A minibinder against a Rothia dentocariosa peptidoglycan-binding protein

We start with a helical minibinder of 78 residues, sitting across a patch of loops and an adjoining helix on a peptidoglycan-binding protein from Rothia dentocariosa. Every structure and every effect on binding here is a computed estimate, and none has been measured.

Here is the target: MSLENTNLSRRKLLKASAIGVPAAGMLAFGSTLVTATSANAIETDGWWGEETTAGFQRFMNTVNDFRRQNPLVVDGVISSQPIEIKRRHPGLIGGWEWVPDGKPADGSPTITSMVHWLNFSWGTPYLETAFVNALQRHYGISPDGRLDGPSKTIQALQNEINQYV

And here is the starting binder: QMTYSQLYSRFDKIVEEAYERFKKGEDIEKIKELLKEAKPLAKELYGIDNVEKFIELLSAMLPGNDEKRDEFVSLVLQ

Predicted complex (target, then binder):
């Protein structure tokens, strides 16, 4: 069937040549157009890696009022989180610094920026259940306080990040 | 002294247990008694020392859709 071969060729062409040239006729083949239009676009696969952290830091510097004036360093790392958080969230596969059990964690300004963006009147620099629930509610996802591997919540965040690239 | 992570784990566990007991239909006064143990932890973790902020914290931590959550929060803090 030539349709499958045509579709594969277009996807390979878009991925191989997704630099500076819009594929105006490719809207019929789905969301890959986002990756063709910006060098800062990230994967939207529902896995939180280093690319997602860097994208989120850029997103905070764009949409968070305080961070527009006081930008986060876009280093792709959410600093100094208790390793218990990794255990609770299988979707976190990179872009996080984990502190071993029994040692104090200092937390991350990336997380306090998220908390501020989600309109909390209080907060901490750690990815706590309350903040994961709020992120889920922000996307209309039933909050279970978990970021699975893959995660619909992470994927929704990745999609929103790509709207501001 | 306990680390922040150890305090948080204890606090999170108490809140989870209280909500599970509520969903099972346990007597609300017993649930309120359990949550009394959580209040000093909320103060240490977040500086929360009043009922209104404690309501806000519980509402943020609880899973699921708003109806059952709001019922729980309303009953345990009256």
């Amino acid at each position: 069937m030539s349709l499958e071969n045509t579709n594969l060729s277009r996807r390979k062409l878009l991925k191989a040549s997704a630099i500076g040239v819009p594929a105006a006729g490719m809207l019929a083949f789905g969301s890959t157009l986002v990756t063709a239009t910006s060098a800062n676009a990230i994967e939207t696969d529902g896995w939180w890696g280093e690319e997602t952290t860097a994208g989120f830091q850029r997103f905070m510097n764009t949409v968070n009022d305080f961070r527009r004036q006081n930008p986060l360093v876009v280093d792709g790392v959410i600093s100094s989180q208790p390793i218990e958080i990794k255990r609770r969230h299988p979707g976190l596969i990179g872009g996080w610094e984990w502190v071993p059990d029994g040692k104090p964690a200092d937390g991350s300004p990336t997380i306090t920026s998220m908390v501020h963006w989600l309109n909390f009147s209080w907060g901490t620099p750690y990815l706590e259940t309350a903040f994961v629930n709020a992120l889920q509610r922000h996307y209309g996802i039933s909050p279970d306080g978990r970021l699975d591997g893959p995660s619909k919540t992470i994927q929704a965040l990745q999609n929103e990040i790509n709207q501001y690239v | 002294q306990m680390t922040y992570s150890q305090l948080y784990s204890r606090f999170d566990k108490i809140v989870e247990e209280a909500y599970e007991r509520f969903k099972k239909g346990e007597d609300i006064e017993k649930i309120k008694e359990l949550l009394k143990e959580a209040k000093p932890l909320a103060k240490e973790l977040y500086g929360i020392d009043n009922v209104e902020k404690f309501i806000e914290l519980l509402s943020a931590m609880l899973p699921g859709n708003d109806e059952k959550r709001d019922e729980f929060v309303s009953l345990v803090l009256q």

The binder's Tyr4, Tyr8 and Tyr46 gather around target Glu128, while its Tyr46 and Leu57 rest against target Trp122. Further along, the binder's backbone from Ala60 to Gly64 hydrogen-bonds to target Asn133, Arg137 and Pro143. Each mutant is made from the best design so far, which I'll call the parent.

The predicted consequence of G64F is greatly weakened binding. In the parent, Gly64 lies in a loop and makes a backbone-to-backbone hydrogen bond with target Pro143. The mutant docks differently, with Phe64 against target His116, Ser121 and Trp122 and its backbone bonded to that of Ser121. My inference is that the original fit needs glycine's small size or flexibility, and the new packing is poor compensation.

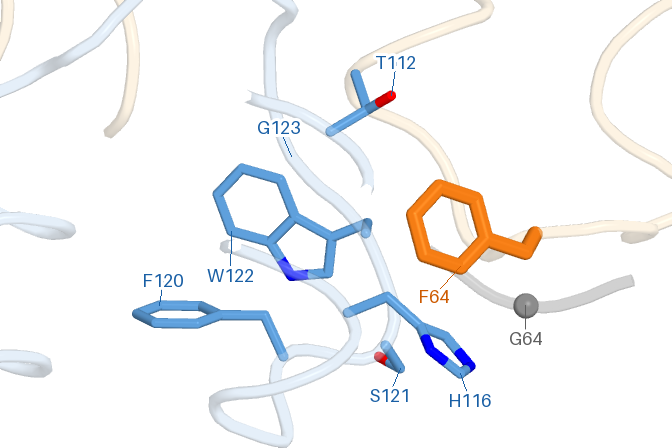
G64F, with the old binder laid onto the new pose: the old side chain is gray, the new one orange, and target residues, including His116, Ser121 and Trp122, blue. Throughout, dashed lines are the polar contacts of just the one model drawn; the text goes by what most predictions agree on, which may be fewer bonds.

With T3Y, the modelled grip on the target loosens sharply. The binder's Thr3, just before the first helix, only brushes target Gly102, yet with tyrosine there the binder cannot be placed reliably. So faint a contact doesn't explain so large a loss.

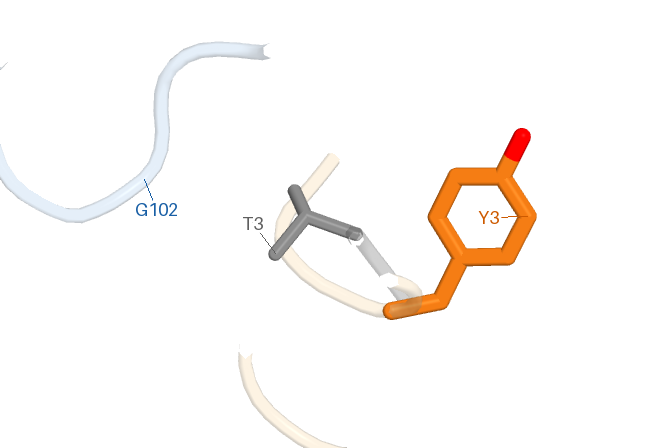
T3Y laid onto the parent's pose, beside target Gly102.

Against the parent, L62F is predicted to be far weaker. Leu62, in a binder loop, hydrogen-bonds through its backbone to target Asn133 and Arg137, and the mutant has no convincing docked position. Phenylalanine offers the same backbone groups, so I suspect the side chain matters for shaping the loop.

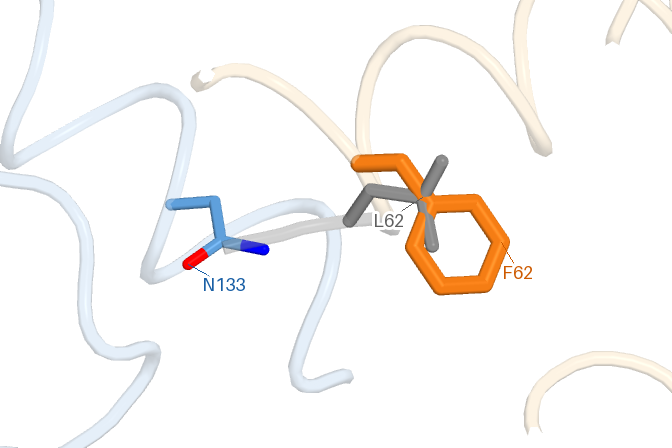
L62F, shown with target Asn133.

The way I read the prediction, Y46N is a major loss for binding. Tyr46, on the binder's second helix, lies against target Trp122, Thr124 and Glu128 and hydrogen-bonds to that glutamate. With asparagine, no dependable complex emerges. The short amide probably cannot cover the same surface or reach the carboxylate.

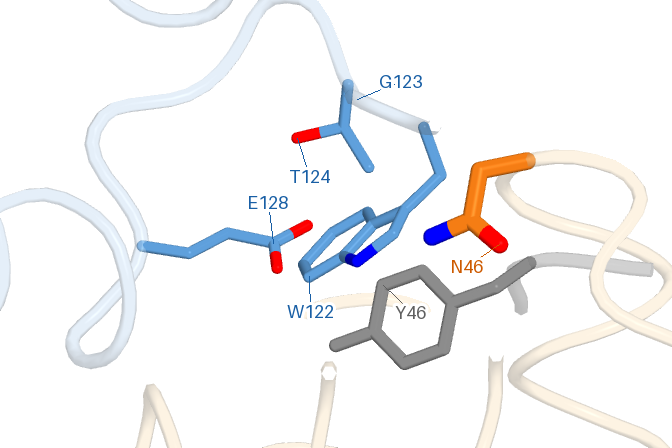
Y46N among target Trp122, Thr124 and Glu128.

Swap in D66E and we get a much weaker binder in the model. The binder's Asp66 is a loop residue with no lasting target contact, but lengthening it by one carbon leaves the docking uncertain. The charge is unchanged, and the contacts offer no explanation.

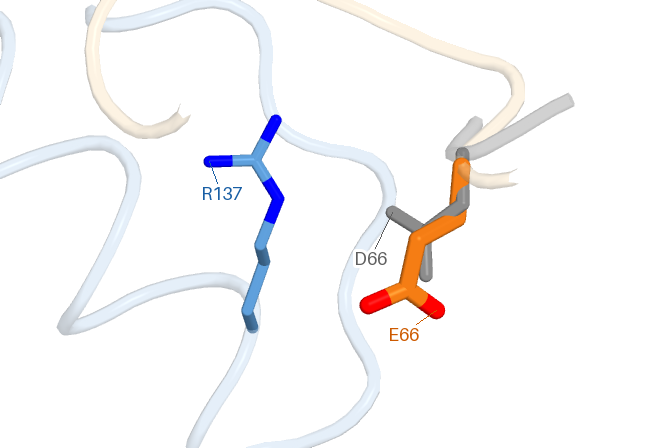
D66E, shown with target Arg137.

The Y8K mutant, modelled with the target, seems to bind about as well as the parent. Tyr8, on the binder's first helix, leans on target Glu128 and hydrogen-bonds to target Thr129, whereas lysine forms a salt bridge with Glu128. Elsewhere, binder Glu56 gains contacts with target Trp122 and the Ser121 backbone, and binder Ser5 leaves target Pro82. It looks like an even trade, and the parent keeps its tyrosine.

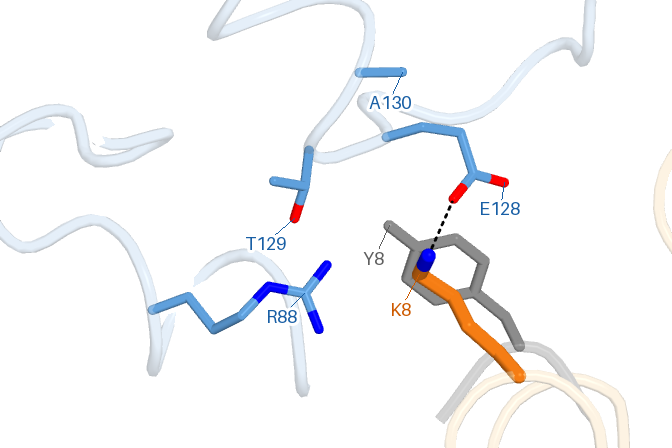
Y8K with target Arg88, Glu128, Thr129 and Ala130.

For Y46E, the computed consequence is severely weakened binding. The binder gives up the ring that meets target Trp122 and the hydroxyl that bonds to target Glu128, and it finds no clear seat. Repulsion between the glutamates may contribute, but neutral asparagine also fares badly, so losing tyrosine is the simpler explanation.

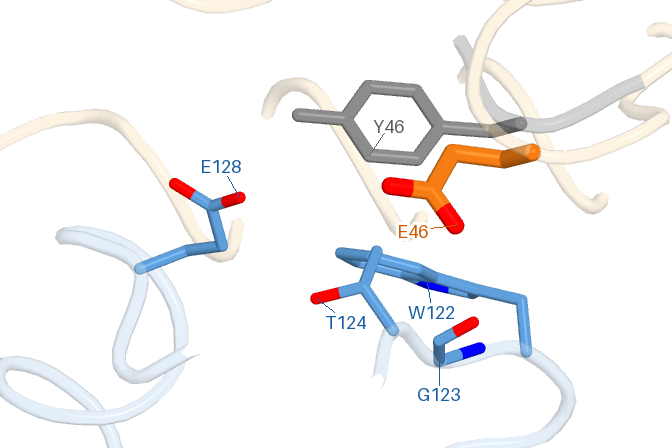
Y46E beside target Trp122, Thr124 and Glu128.

The expected grip of the Y4L mutant loosens a great deal. Tyr4, at the start of the binder's first helix, touches target Thr124, Tyr126 and Glu128 and hydrogen-bonds to Glu128. With leucine, the placement becomes unreliable. Leucine is hydrophobic but has neither the flat ring nor the hydroxyl, and either could be what is missed.

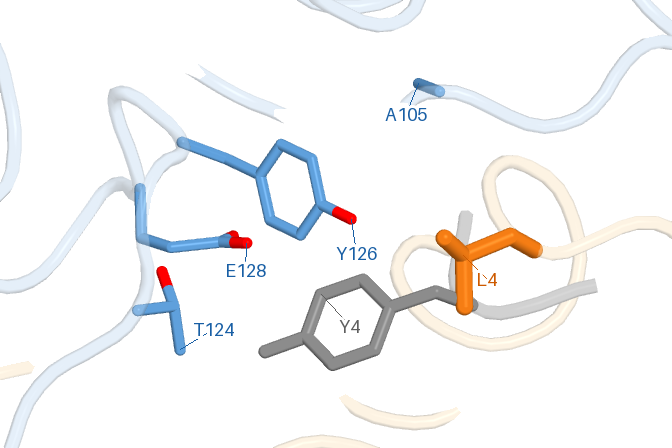
Y4L with target Thr124, Tyr126 and Glu128.

T3V, compared with the parent, comes out far weaker in the prediction. Threonine's glancing contact with target Gly102 gives way to a complex with no well-defined arrangement. Valine is nearly threonine's shape, with a methyl replacing the hydroxyl, which suggests that polarity matters at this binder position.

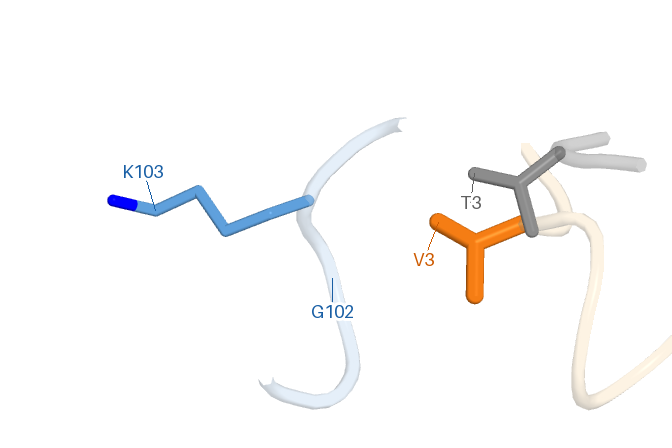
T3V near target Gly102 and Lys103.

As I see it, R69S is a large predicted loss for binding. Arg69, on the binder's fourth helix, sits close to target Arg137, so you might expect removing its positive charge to help. Yet the serine mutant has no trustworthy docking. Perhaps a long, basic side chain supports the binder's own structure, though the contacts don't tell us.

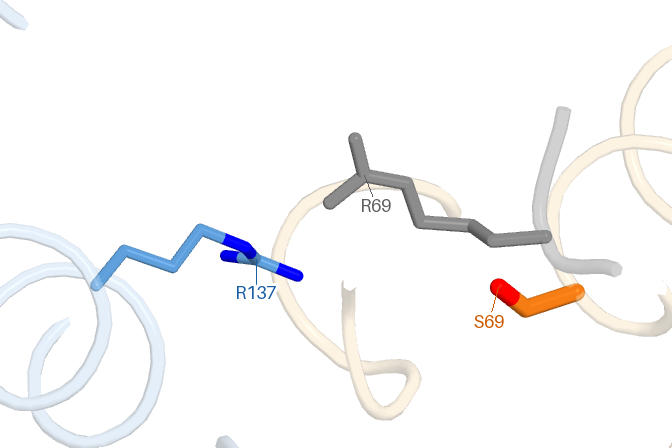
R69S, shown with target Arg137.

Put in T3N and the binder ends up stronger, by prediction. Where Thr3 grazes target Gly102, Asn3 grazes Gly102 and Lys103, which hardly explains the gain. Threonine and asparagine can both cap the start of a helix, while tyrosine and valine do so poorly, so capping may be why this position favors them. T3N is carried forward into the parent.

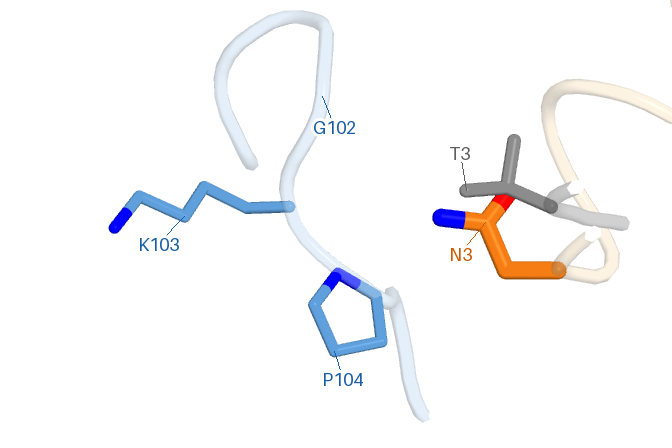
T3N beside target Gly102, Lys103 and Pro104.

Modelled in complex with the target, the R69K mutant appears to be a stronger binder than that new parent. Lys69 still holds a positive charge near target Arg137, just as arginine does. Given the serine result, I infer that a long, basic residue is useful here and that lysine's smaller tip may be easier to accommodate. The parent now carries T3N/R69K.

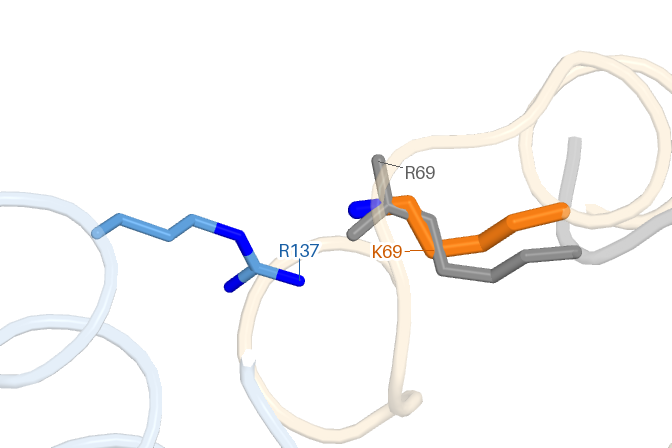
R69K, shown with target Arg137.

The consequence of L62T, as computed, is much weaker binding. In this parent the backbone of Leu62 hydrogen-bonds to target Arg137, and with threonine the binder has no assured position. Since a smaller polar residue and a larger aromatic one both fare poorly, the loop may depend on leucine's particular shape.

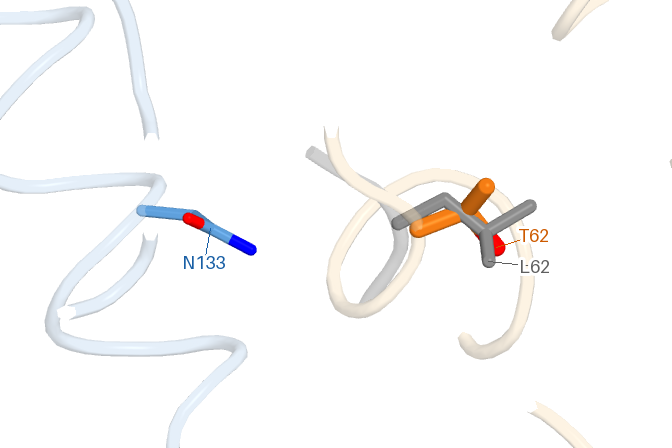
L62T laid onto the parent's pose, with target Asn133.

When Y4L is made in this parent, the predicted grip loosens drastically. Binder Tyr4 now nestles against target Pro82, Tyr126 and Glu128, still hydrogen-bonded to the glutamate. Leucine again leaves the docking unresolved, so the edits retained elsewhere apparently cannot cover for the tyrosine.

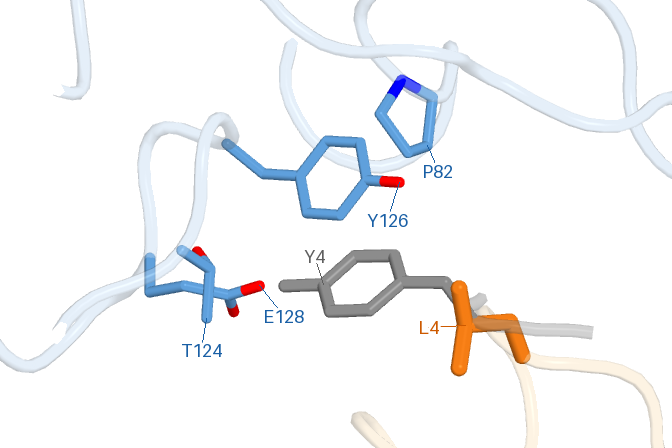
Y4L among target Pro82, Thr124, Tyr126 and Glu128.

S9F and the parent are roughly equivalent in predicted binding. Ser9, on the binder's first helix, hydrogen-bonds to target Glu84 in the starting design but has no steady partner in this parent. Phenylalanine reaches target Pro82, Glu84 and Arg88. Meanwhile binder Asp12 gains a hydrogen bond to target Thr129, and binder Ala60 loses its packing against target Ala130. These changes may offset one another, and the edit is not kept.

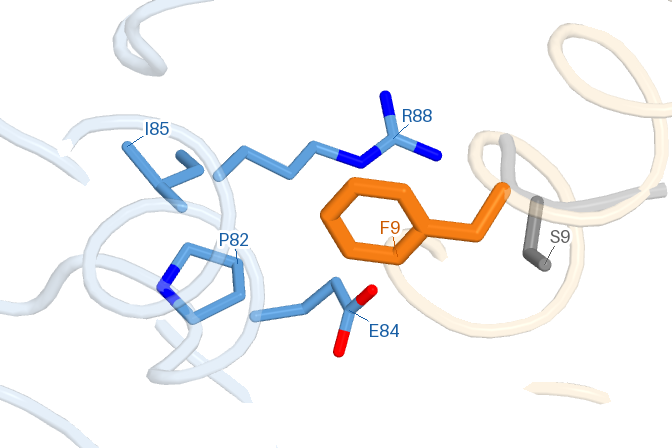
S9F with target Pro82, Glu84, Ile85 and Arg88.

I read D12E as a gain for modelled binding. Asp12, on the binder's first helix, only just reaches target Arg88 and Thr129. Glutamate makes a salt bridge with Arg88 and a hydrogen bond to Thr129, presumably because the extra carbon brings the same charge within range. Binder Tyr8 gives up its bond to the Thr129 side chain but keeps the one to its backbone. D12E joins the parent.

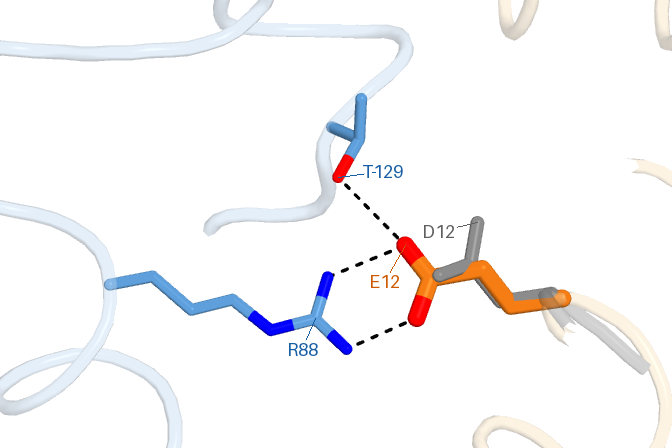
D12E with target Arg88 and Thr129.

Swap Y4L into the T3N/D12E/R69K parent and the binder is expected to end up far weaker. Tyrosine's packing with target Pro82, Tyr126 and Glu128 and its hydrogen bond to Glu128 again give way to an uncertain complex. Even a parent with the added salt bridge seems to rely on this residue.

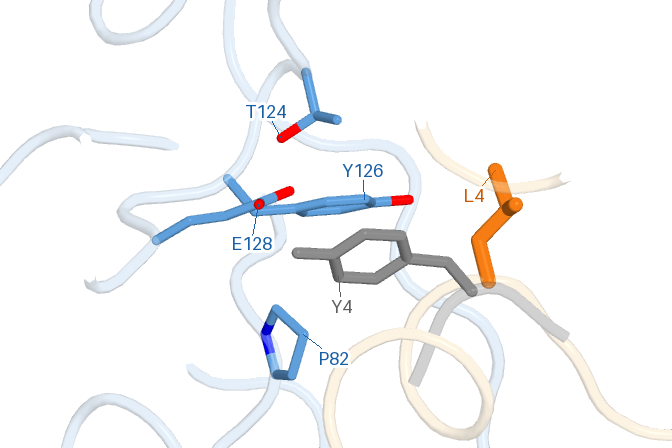
Y4L, shown with target Pro82, Thr124, Tyr126 and Glu128.

The best design overall, then, is T3N/D12E/R69K. It is predicted to bind far better than the starting design, and its interface is modelled with confidence.

Here is its sequence: QMNYSQLYSRFEKIVEEAYERFKKGEDIEKIKELLKEAKPLAKELYGIDNVEKFIELLSAMLPGNDEKKDEFVSLVLQ

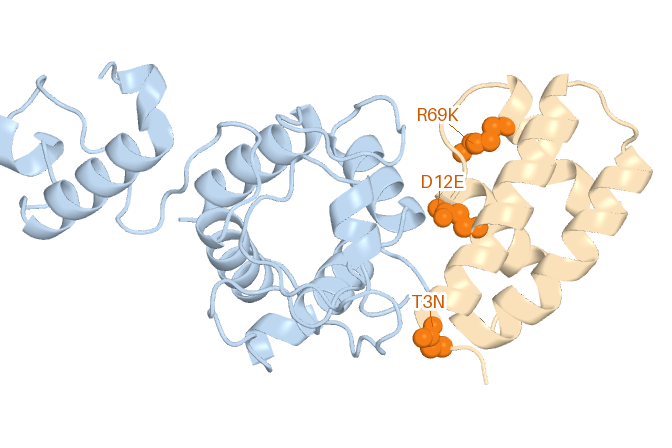
The whole final complex, with the target pale blue, the binder pale orange and the T3N/D12E/R69K side chains as orange spheres.

So what does this target want from a binder? The predictions favor tyrosines at binder positions 4 and 46, where the rings lie against the target's loops and the hydroxyls can reach its Glu128. Binder position 8 is more forgiving and can meet that glutamate with tyrosine or lysine. At binder position 12, they favor an acid long enough to reach target Arg88 and Thr129. The binder's Ile48 and Leu57 cover target Trp122, and its Ala60 meets target Phe120 and Ala130, although no mutant tests those positions.

Around target Asn133, Arg137 and Pro143, much of the recognition comes from the binder's backbone, helped by its Asn65, and the predictions favor leaving the binder's Leu62, Gly64 and Asp66 in place. At the edges, they prefer a small polar residue at binder position 3, asparagine best among those tried, and a long basic one at 69, lysine over arginine. What they warn against is leucine at 4, asparagine or glutamate at 46, tyrosine or valine at 3, serine at 69, and assuming that a loop residue is free to change because its side chain hardly meets the target.